# Side-chain replacements in a nanobody against a YdhG-like domain

Target, a bacterial YdhG-like domain-containing protein: MAQPNKTVENDAAVEDCLDRVEPPERQADGRTVAALMARLSGETAHMWGAGIIGFGRYHYRYDSGREGDMCRIGFAPRKAELVFYLAGLDEADFAPLGRHRRGKGCLYIKRLSQIDMAVLERLIVQSIDHMDRIYPR

Starting nanobody (VHH): QVQLQESGGGLVQAGGSLRLSCAASGIIGEVLYAAWYRQTPGKQRERIAIIYFGGSTQYVDSVKGRFTISRDDAKNTMYLQMNSLIPEDTAVYYCNLKVLGNGKRNDFWGRGTQVTVSS

A model of the two together, with the target as the first chain:
């Protein structure tokens, strides 16, 4: 039985989401990531689901028949970590990043001070390039 | 205005090597990546190699292990070292630059250089 899509674009304000992020250092990190993704994607940020700050849009259709839209890249400032939604990357791409976790198709970073920002920038660029190739605009 | 000039193409026997160069001028903004494409008559251009900001590279399977993309940031030049060439590598080769400027991601292309691999 197909489940309804839980993550959809909505009209909530990105600034309201960022304003609520705790602690202040994660809020500052979240604002840095939002600005970086906006710049590198050339897209305006929109809220998706219950806390994803997303950039761009693509349409997917799974073999099960489940389909919908999703942001091309995005992140969520969560209680313990920033969660990044990036695609088209492998183990070697993450090796020089610094302190992070990966799981369930996501990248998790507690603090930007624990990673190399130039590497994060490259990962975002690589993900955007990947999405442009598999979901042409 | 960004301008790209390819050089290094030509005629080479199978098994031989060539090094293509792509000199860039007029870049305003941040280079996100550089890539090499190739095109044979009647087919779409195929991206065969890419080098991202920070140095990470990717290749299509047909050239892995034989071709190497690199760049010299001081000279604003990228290269494609092509070894163990085969007749199927015969094509016009184009360099491509993706540049982030004025809030937009822009593609720039060279005019192309012919590579011909004889058996």
């Amino acid at each position: 039985m197909a489940q309804p899509n839980k993550t959809v674009e909505n009209d909530a304000a990105v600034e309201d989401c960022l304003d609520r992020v705790e602690p202040p250092e994660r809020q500052a990190d979240g604002r840095t990531v939002a600005a970086l993704m906006a710049r590198l994607s050339g897209e305006t940020a929109h809220m998706w689901g219950a806390g994803i700050i997303g950039f761009g849009r693509y349409h997917y259709r799974y073999d099960s028949g489940r389909e919908g839209d999703m942001c091309r890249i995005g992140f969520a400032p969560r209680k313990a970590e920033l969660v990044f939604y990036l695609a088209g990357l492998d183990e070697a791409d993450f090796a020089p990043l610094g302190r992070h976790r990966r799981g369930k198709g996501c990248l998790y970073i507690k603090r930007l001070s624990q990673i190399d920002m130039a590497v994060l920038e490259r990962l975002i660029v690589q993900s955007i390039d990947h999405m442009d190739r598999i979901y042409p605009r | 205005q960004v301008q790209l000039q390819e050089s290094g193409g030509g005629l080479v026997q199978a098994g031989g090597s060539l090094r293509l160069s792509c000199a860039a001028s007029g870049i305003i903004g941040e280079v996100l990546y550089a890539a090499w494409y190739r095109q044979t008559p009647g087919k779409q251009r195929e991206r065969i190699a890419i080098i991202y900001f920070g140095g990470s590279t990717q290749y299509v399977d047909s050239v892995k292990g034989r071709f190497t993309i690199s760049r010299d940031d001081a000279k604003n030049t990228m290269y494609l070292q092509m070894n163990s060439l085969i007749p199927e590598d015969t094509a016009v080769y184009y360099c491509n630059l993706k540049v982030l400027g004025n809030g937009k991601r822009n593609d720039f292309w060279g005019r192309g250089t012919q590579v011909t691999v004889s058996s």

The site on the target combines a helical stretch from Ala118 to Asp132, the helix residues Arg39, Leu40 and Ser41, and the loop residues Gly42 and Arg137. Charged side chains surround hydrophobic ones such as Leu40 and Val125.

Every structure and binding outcome here is computed, and none is measured. Numbering runs sequentially along each chain rather than following an antibody scheme. Each variant is built on, and compared with, the template: the best design up to that point.

## 1. S56A/N106T

Is the S56A/N106T variant predicted to bind less well than the starting nanobody?

Result: No, better binding is predicted, and this variant becomes the template. In CDR2, Ala56 rests against the target's Arg122 as serine did. Position 106 in CDR3 makes no lasting target contact with either side chain, but the neighboring Arg105 gains a hydrogen bond to the backbone of the target's Leu40. Neither replacement can be credited separately.

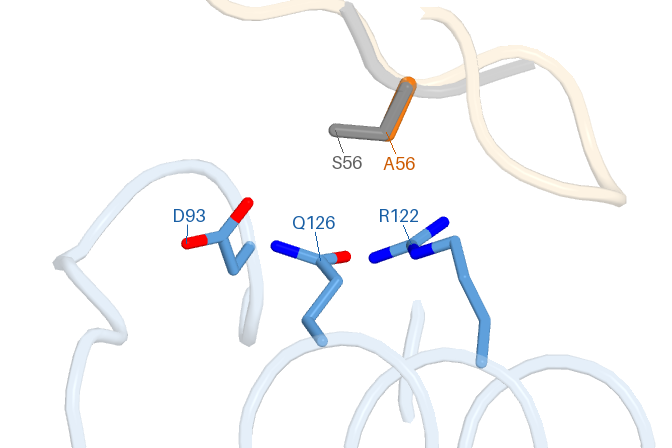
S56A near the target's Arg122 and Gln126, with the old side chain gray, the new one orange and target residues blue. Dashes in these pictures mark polar contacts in a single prediction; a bond that most other predictions lack is treated as absent in the text.

## 2. Y52L

How is predicted binding affected by Y52L?

Result: Very negatively, in the prediction. Tyr52 in CDR2 lies across the target's Arg122, Val125, Gln126 and Asp129 and hydrogen-bonds to Asp129. With leucine, the nanobody has no reliable modelled position on the target. Leucine is hydrophobic but lacks the broad ring and hydroxyl, so it probably cannot cover this stretch of helix.

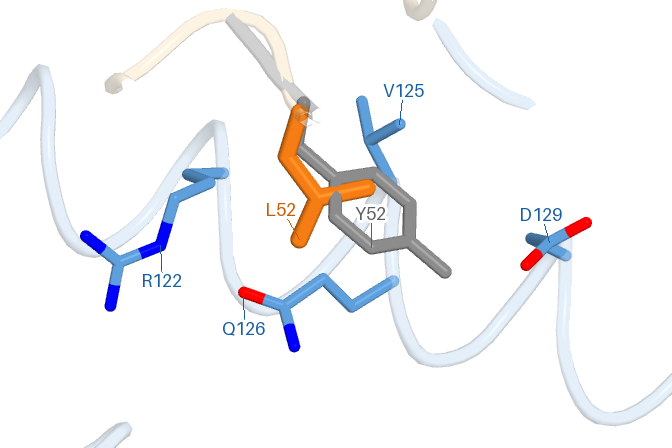
Y52L overlaid on the template's pose, beside the target's Arg122, Val125, Gln126 and Asp129.

## 3. L32R/Y52H

Is L32R/Y52H harmful or helpful?

Result: Very harmful to predicted binding, with no convincing complex emerging. Arginine puts a charge where Leu32 of CDR1 meets the target's hydrophobic Val125, while histidine offers a smaller, more polar ring in place of Tyr52. Either replacement, or both, could be responsible.

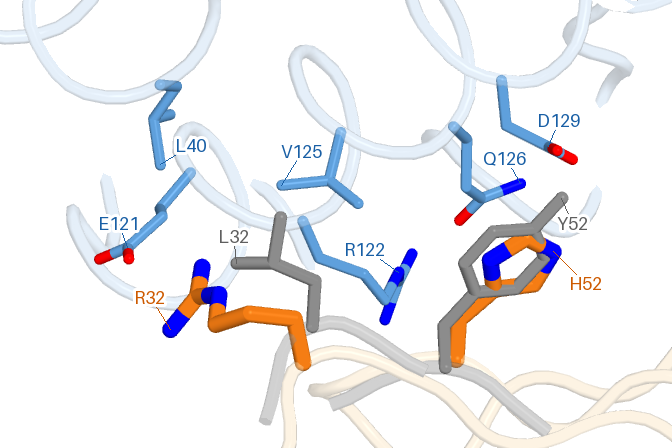
L32R/Y52H on the template's pose, with target residues including Leu40, Arg122, Val125 and Asp129.

## 4. R105I

Could R105I cost the nanobody some of its predicted grip on the target?

Result: Yes, the predicted grip loosens greatly, and the placement becomes uncertain. Arg105 in CDR3 forms a salt bridge with the target's Asp132 and hydrogen-bonds to the backbone of Leu40 and Ser41. Isoleucine's side chain can do neither. These bonds seem to outweigh any repulsion from the target's nearby Arg137.

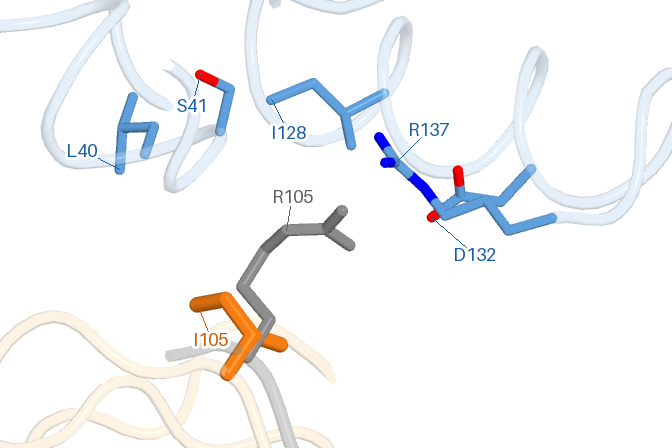
R105I superimposed on the template's pose, near the target's Leu40, Ser41, Asp132 and Arg137.

## 5. E30L/R105Y

Put plainly, does E30L/R105Y help or harm modelled binding?

Result: It harms predicted binding severely, leaving no dependable arrangement of the two proteins. Leucine removes the salt bridge between Glu30 of CDR1 and the target's Arg39, and tyrosine lacks the charge that pairs Arg105 with the target's Asp132. Since R105I alone is so damaging, this variant says little about how much Glu30 matters.

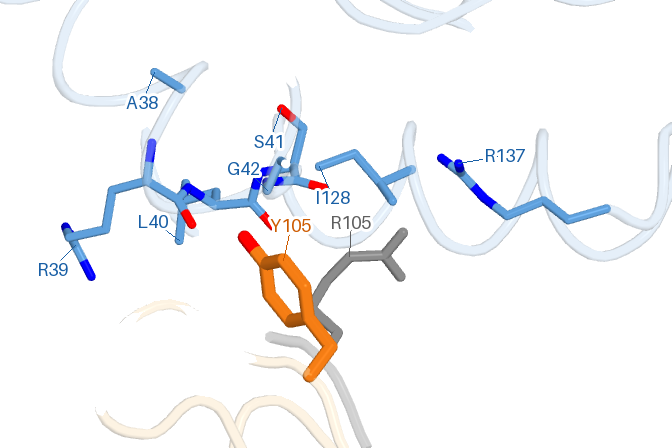
R105Y placed in the template's pose, among the target's Arg39, Leu40, Ser41 and Arg137.

## 6. Y52N/R105A

Is the Y52N/R105A variant expected to bind less well than the template?

Result: Yes, far weaker binding is predicted, and the docking is unresolved. Asparagine can form hydrogen bonds but has little of Tyr52's surface to lay against the target helix. Alanine gives up Arg105's reach and charge. Both positions have proved sensitive individually, so the loss cannot be assigned to one.

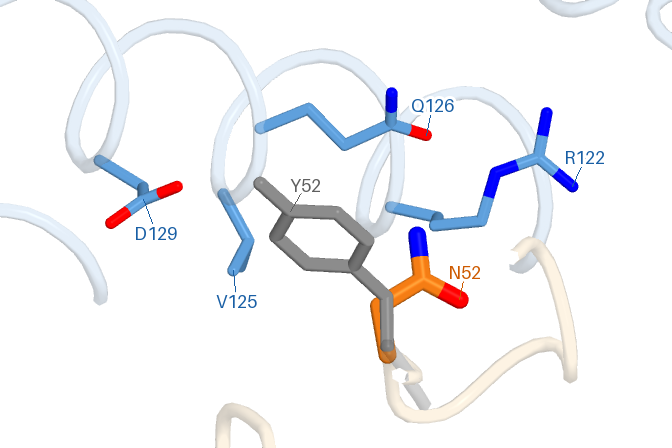
Y52N overlaid on the template's pose, facing the target's Arg122, Val125, Gln126 and Asp129.

## 7. Y52R

What does Y52R do to computed binding?

Result: Predicted binding falls sharply, and no trustworthy complex forms in the model. Arginine could in principle pair with the target's Asp129, but it would also bring a positive charge close to Arg122. Together with Y52L, this suggests that the spot suits tyrosine's flat ring, for which neither hydrophobicity nor length is an adequate substitute.

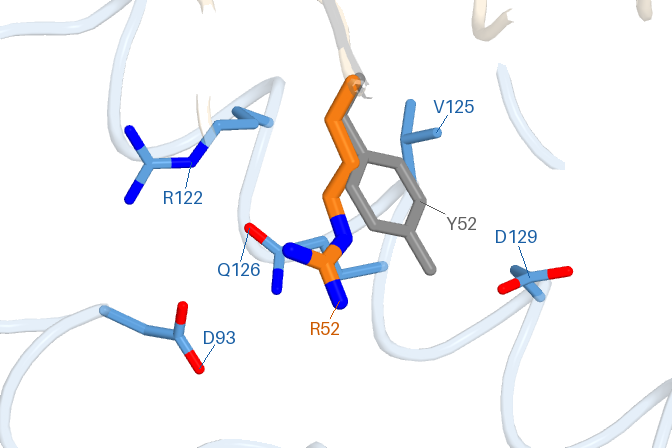
Y52R set into the template's pose, near the target's Arg122, Val125, Gln126 and Asp129.

## 8. L32S

Is L32S harmful or helpful?

Result: Very harmful, according to the prediction, which no longer settles on a position for the nanobody. Small, polar serine probably cannot replace Leu32's hydrophobic contact with the target's Val125. Position 32 therefore appears to matter even with Tyr52 intact.

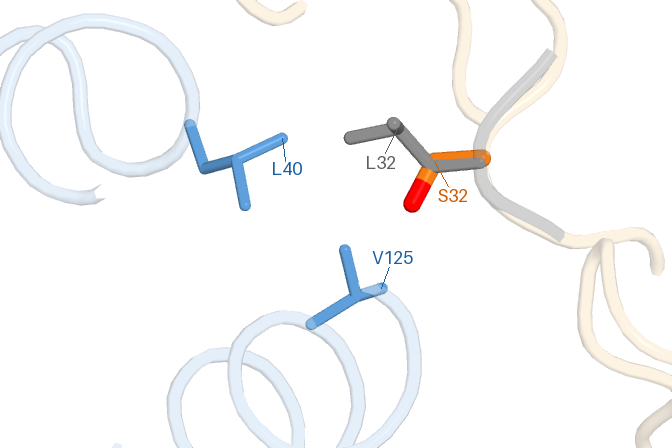
L32S on the template's pose, with the target's Leu40 and Val125.

## 9. F53S

Could F53S loosen the nanobody's modelled grip?

Result: No, the predicted grip tightens, and this variant becomes the template. Phe53 in CDR2 only grazes the target's Arg122, whereas Ser53 hydrogen-bonds to Glu121. A small hydroxyl-bearing side chain plausibly suits this charged patch better than a bulky ring.

The interface also shifts. The nanobody's Leu32 moves from the target's Val125 to Leu40, its Tyr33 picks up Val125, and its Glu30 settles against Arg39. Framework residue Arg47 loses its salt bridge to the target's Asp129 but also escapes the like charge of Arg133. The gain may owe something to this rearrangement.

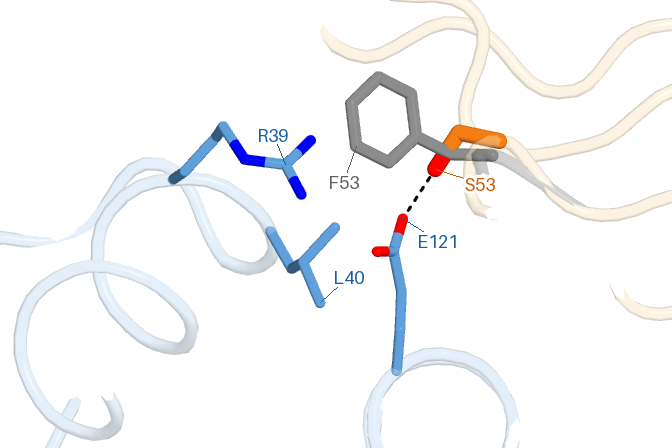
F53S near the target's Arg39, Leu40 and Glu121, with the earlier nanobody laid onto the variant's pose.

## 10. G103F

In plain terms, is G103F predicted to help or harm binding?

Result: It harms predicted binding, so Gly103 stays. This CDR3 glycine has no persistent target contact, and phenylalanine merely brushes the target's Arg137. The contacts do not explain the decline, though the loop may depend on glycine's backbone freedom.

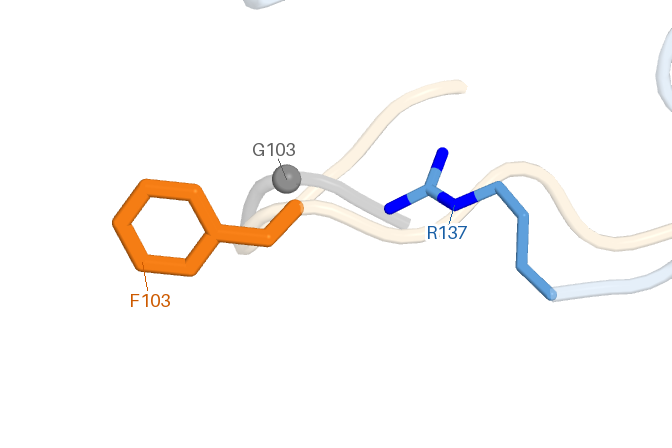
G103F beside the target's Arg137.

## 11. Q58L

Is weaker binding predicted for the Q58L variant?

Result: No, better binding is expected, and Leu58 is carried into the template. Both glutamine and leucine at this CDR2 position lean on the target's Arg122, so no new contact accounts for the gain. Leucine may be a better partner for the hydrocarbon portion of the arginine side chain.

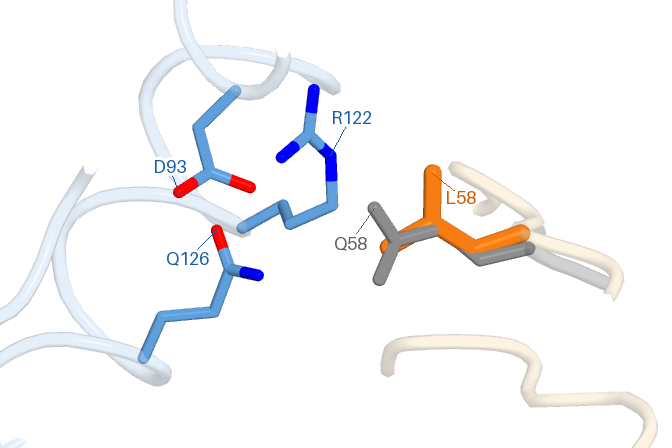
Q58L near the target's Asp93, Arg122 and Gln126.

## 12. A56G

How is modelled binding affected by A56G?

Result: Predicted binding is much weaker, and the nanobody's placement becomes doubtful. Glycine removes the methyl group with which Ala56 touches the target's Arg122, and it makes the backbone more flexible. The lost contact, a looser CDR2, or both may explain such a large effect from so small a replacement.

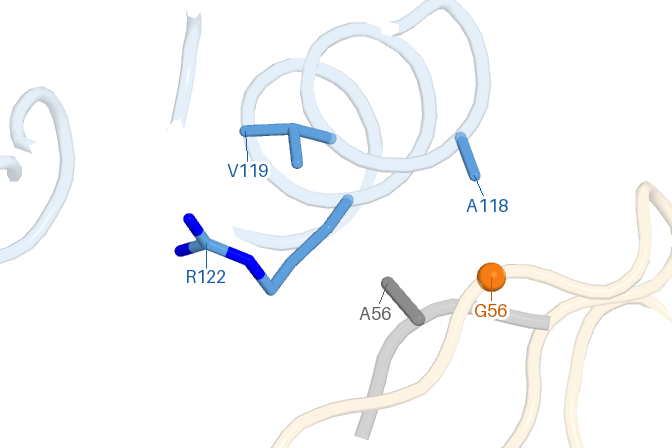
A56G beside the target's Ala118, Val119 and Arg122.

## 13. Y33K/L100N

Is Y33K/L100N harmful or helpful?

Result: Very harmful in the model, which yields no credible bound arrangement. Tyr33 in CDR1 covers the target's Val125 and Asp129 and hydrogen-bonds to the latter, while Leu100 in CDR3 sits against Gly42. Lysine might pair with Asp129 but lacks the ring, and asparagine makes a hydrophobic contact polar. Their separate effects cannot be told apart.

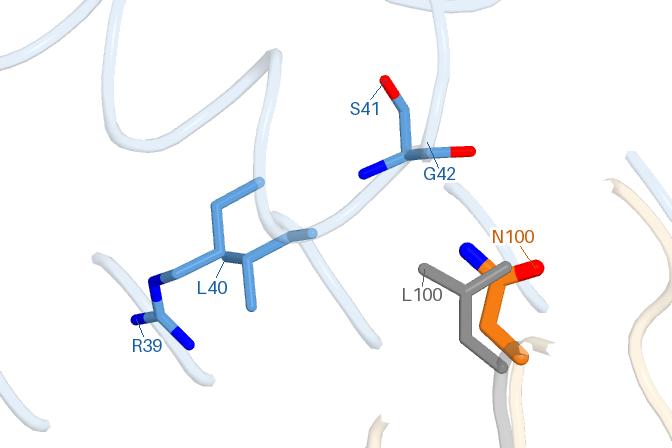
L100N superimposed on the template's pose, near the target's Arg39, Leu40, Ser41 and Gly42.

## 14. A56E

Could A56E cost the nanobody some of its computed grip?

Result: No, the predicted grip stays about as before, and the template keeps alanine. Glu56 forms a salt bridge with the target's Arg122 and extends the contact to Ala118 and Val119. These additions bring no clear benefit, perhaps because immobilizing a long, flexible side chain and stripping water from its charge offset them.

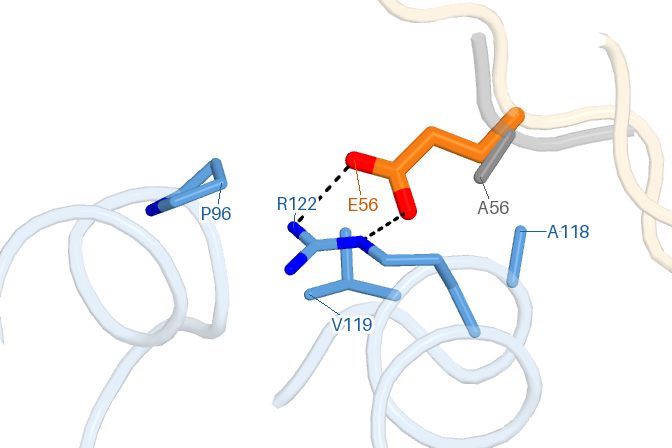
A56E near the target's Pro96, Ala118, Val119 and Arg122.

## 15. A56D

Put plainly, is A56D expected to help or harm binding?

Result: It helps predicted binding, and this variant becomes the template. Where alanine touches only the target's Arg122, Asp56 also meets Ala118 and Val119 and forms a salt bridge with Arg122. Glutamate has the same partners, so charge alone cannot explain the gain. The shorter aspartate may fit the gap better or lose less freedom on binding.

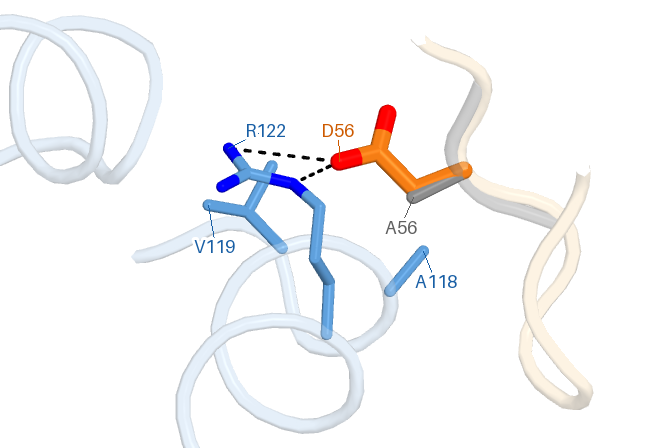
A56D beside the target's Ala118, Val119 and Arg122.

## 16. Y33L

Is the Y33L variant predicted to bind less well than the template?

Result: Yes, weaker binding is predicted, and Tyr33 stays. Leucine makes only glancing contact with the target's Val125 and Asp129 and loses tyrosine's hydrogen bond to Asp129. The nanobody's Lys98 comes to rest against Asp129, but apparently does not make up for the missing ring and hydroxyl.

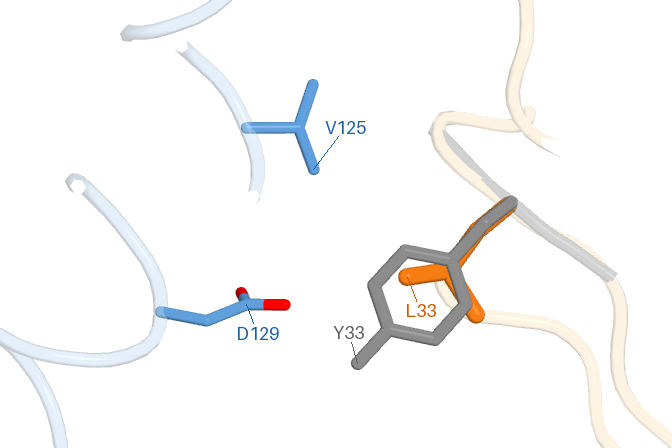
Y33L facing the target's Val125 and Asp129.

## Which design comes out best?

The best is variant 15, which carries F53S/S56D/Q58L/N106T relative to the start. It is predicted to bind far better than the starting nanobody, and its interface is modelled with confidence.

Final nanobody: QVQLQESGGGLVQAGGSLRLSCAASGIIGEVLYAAWYRQTPGKQRERIAIIYSGGDTLYVDSVKGRFTISRDDAKNTMYLQMNSLIPEDTAVYYCNLKVLGNGKRTDFWGRGTQVTVSS

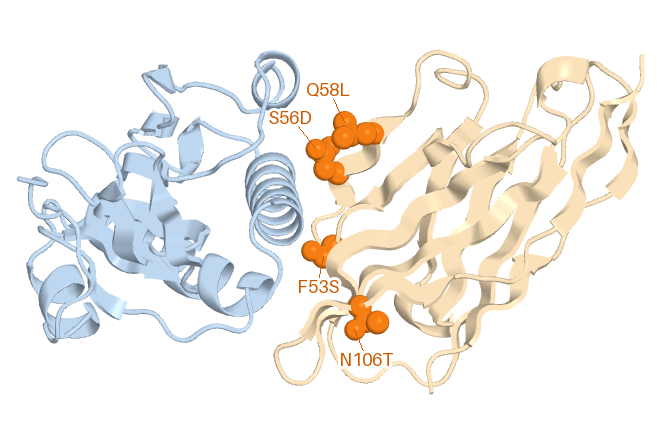
The final complex, with the target pale blue, the nanobody pale orange and the side chains that differ from the start as orange spheres.

## What does this target want from a binder?

The predictions favor tyrosines at binder positions 33 and 52, lying along the target helix from Arg122 to Asp129. In the final model, the hydrogen bond to Asp129 comes from Tyr33, so Tyr52 appears to contribute mainly through its ring. They also favor hydrophobic Leu32 against the target's Leu40, and arginine at 105, which reaches the target's Asp132, Ile128 and Ser41 backbone.

In CDR2, the predictions favor small, polar Ser53 facing the target's Glu121, with short, acidic Asp56 and hydrophobic Leu58 both meeting Arg122. The final model also pairs the binder's Glu30 with Arg39, Lys98 with Asp129 and Leu100 with Gly42, though no variant tests these positions alone. The same uncertainty applies to Thr106.

The predictions argue against giving up either tyrosine or Arg105, and against serine at 32, glycine at 56 or phenylalanine at 103. As Glu56 suggests, an added salt bridge is not always enough, and the side chain carrying it probably has to fit as well.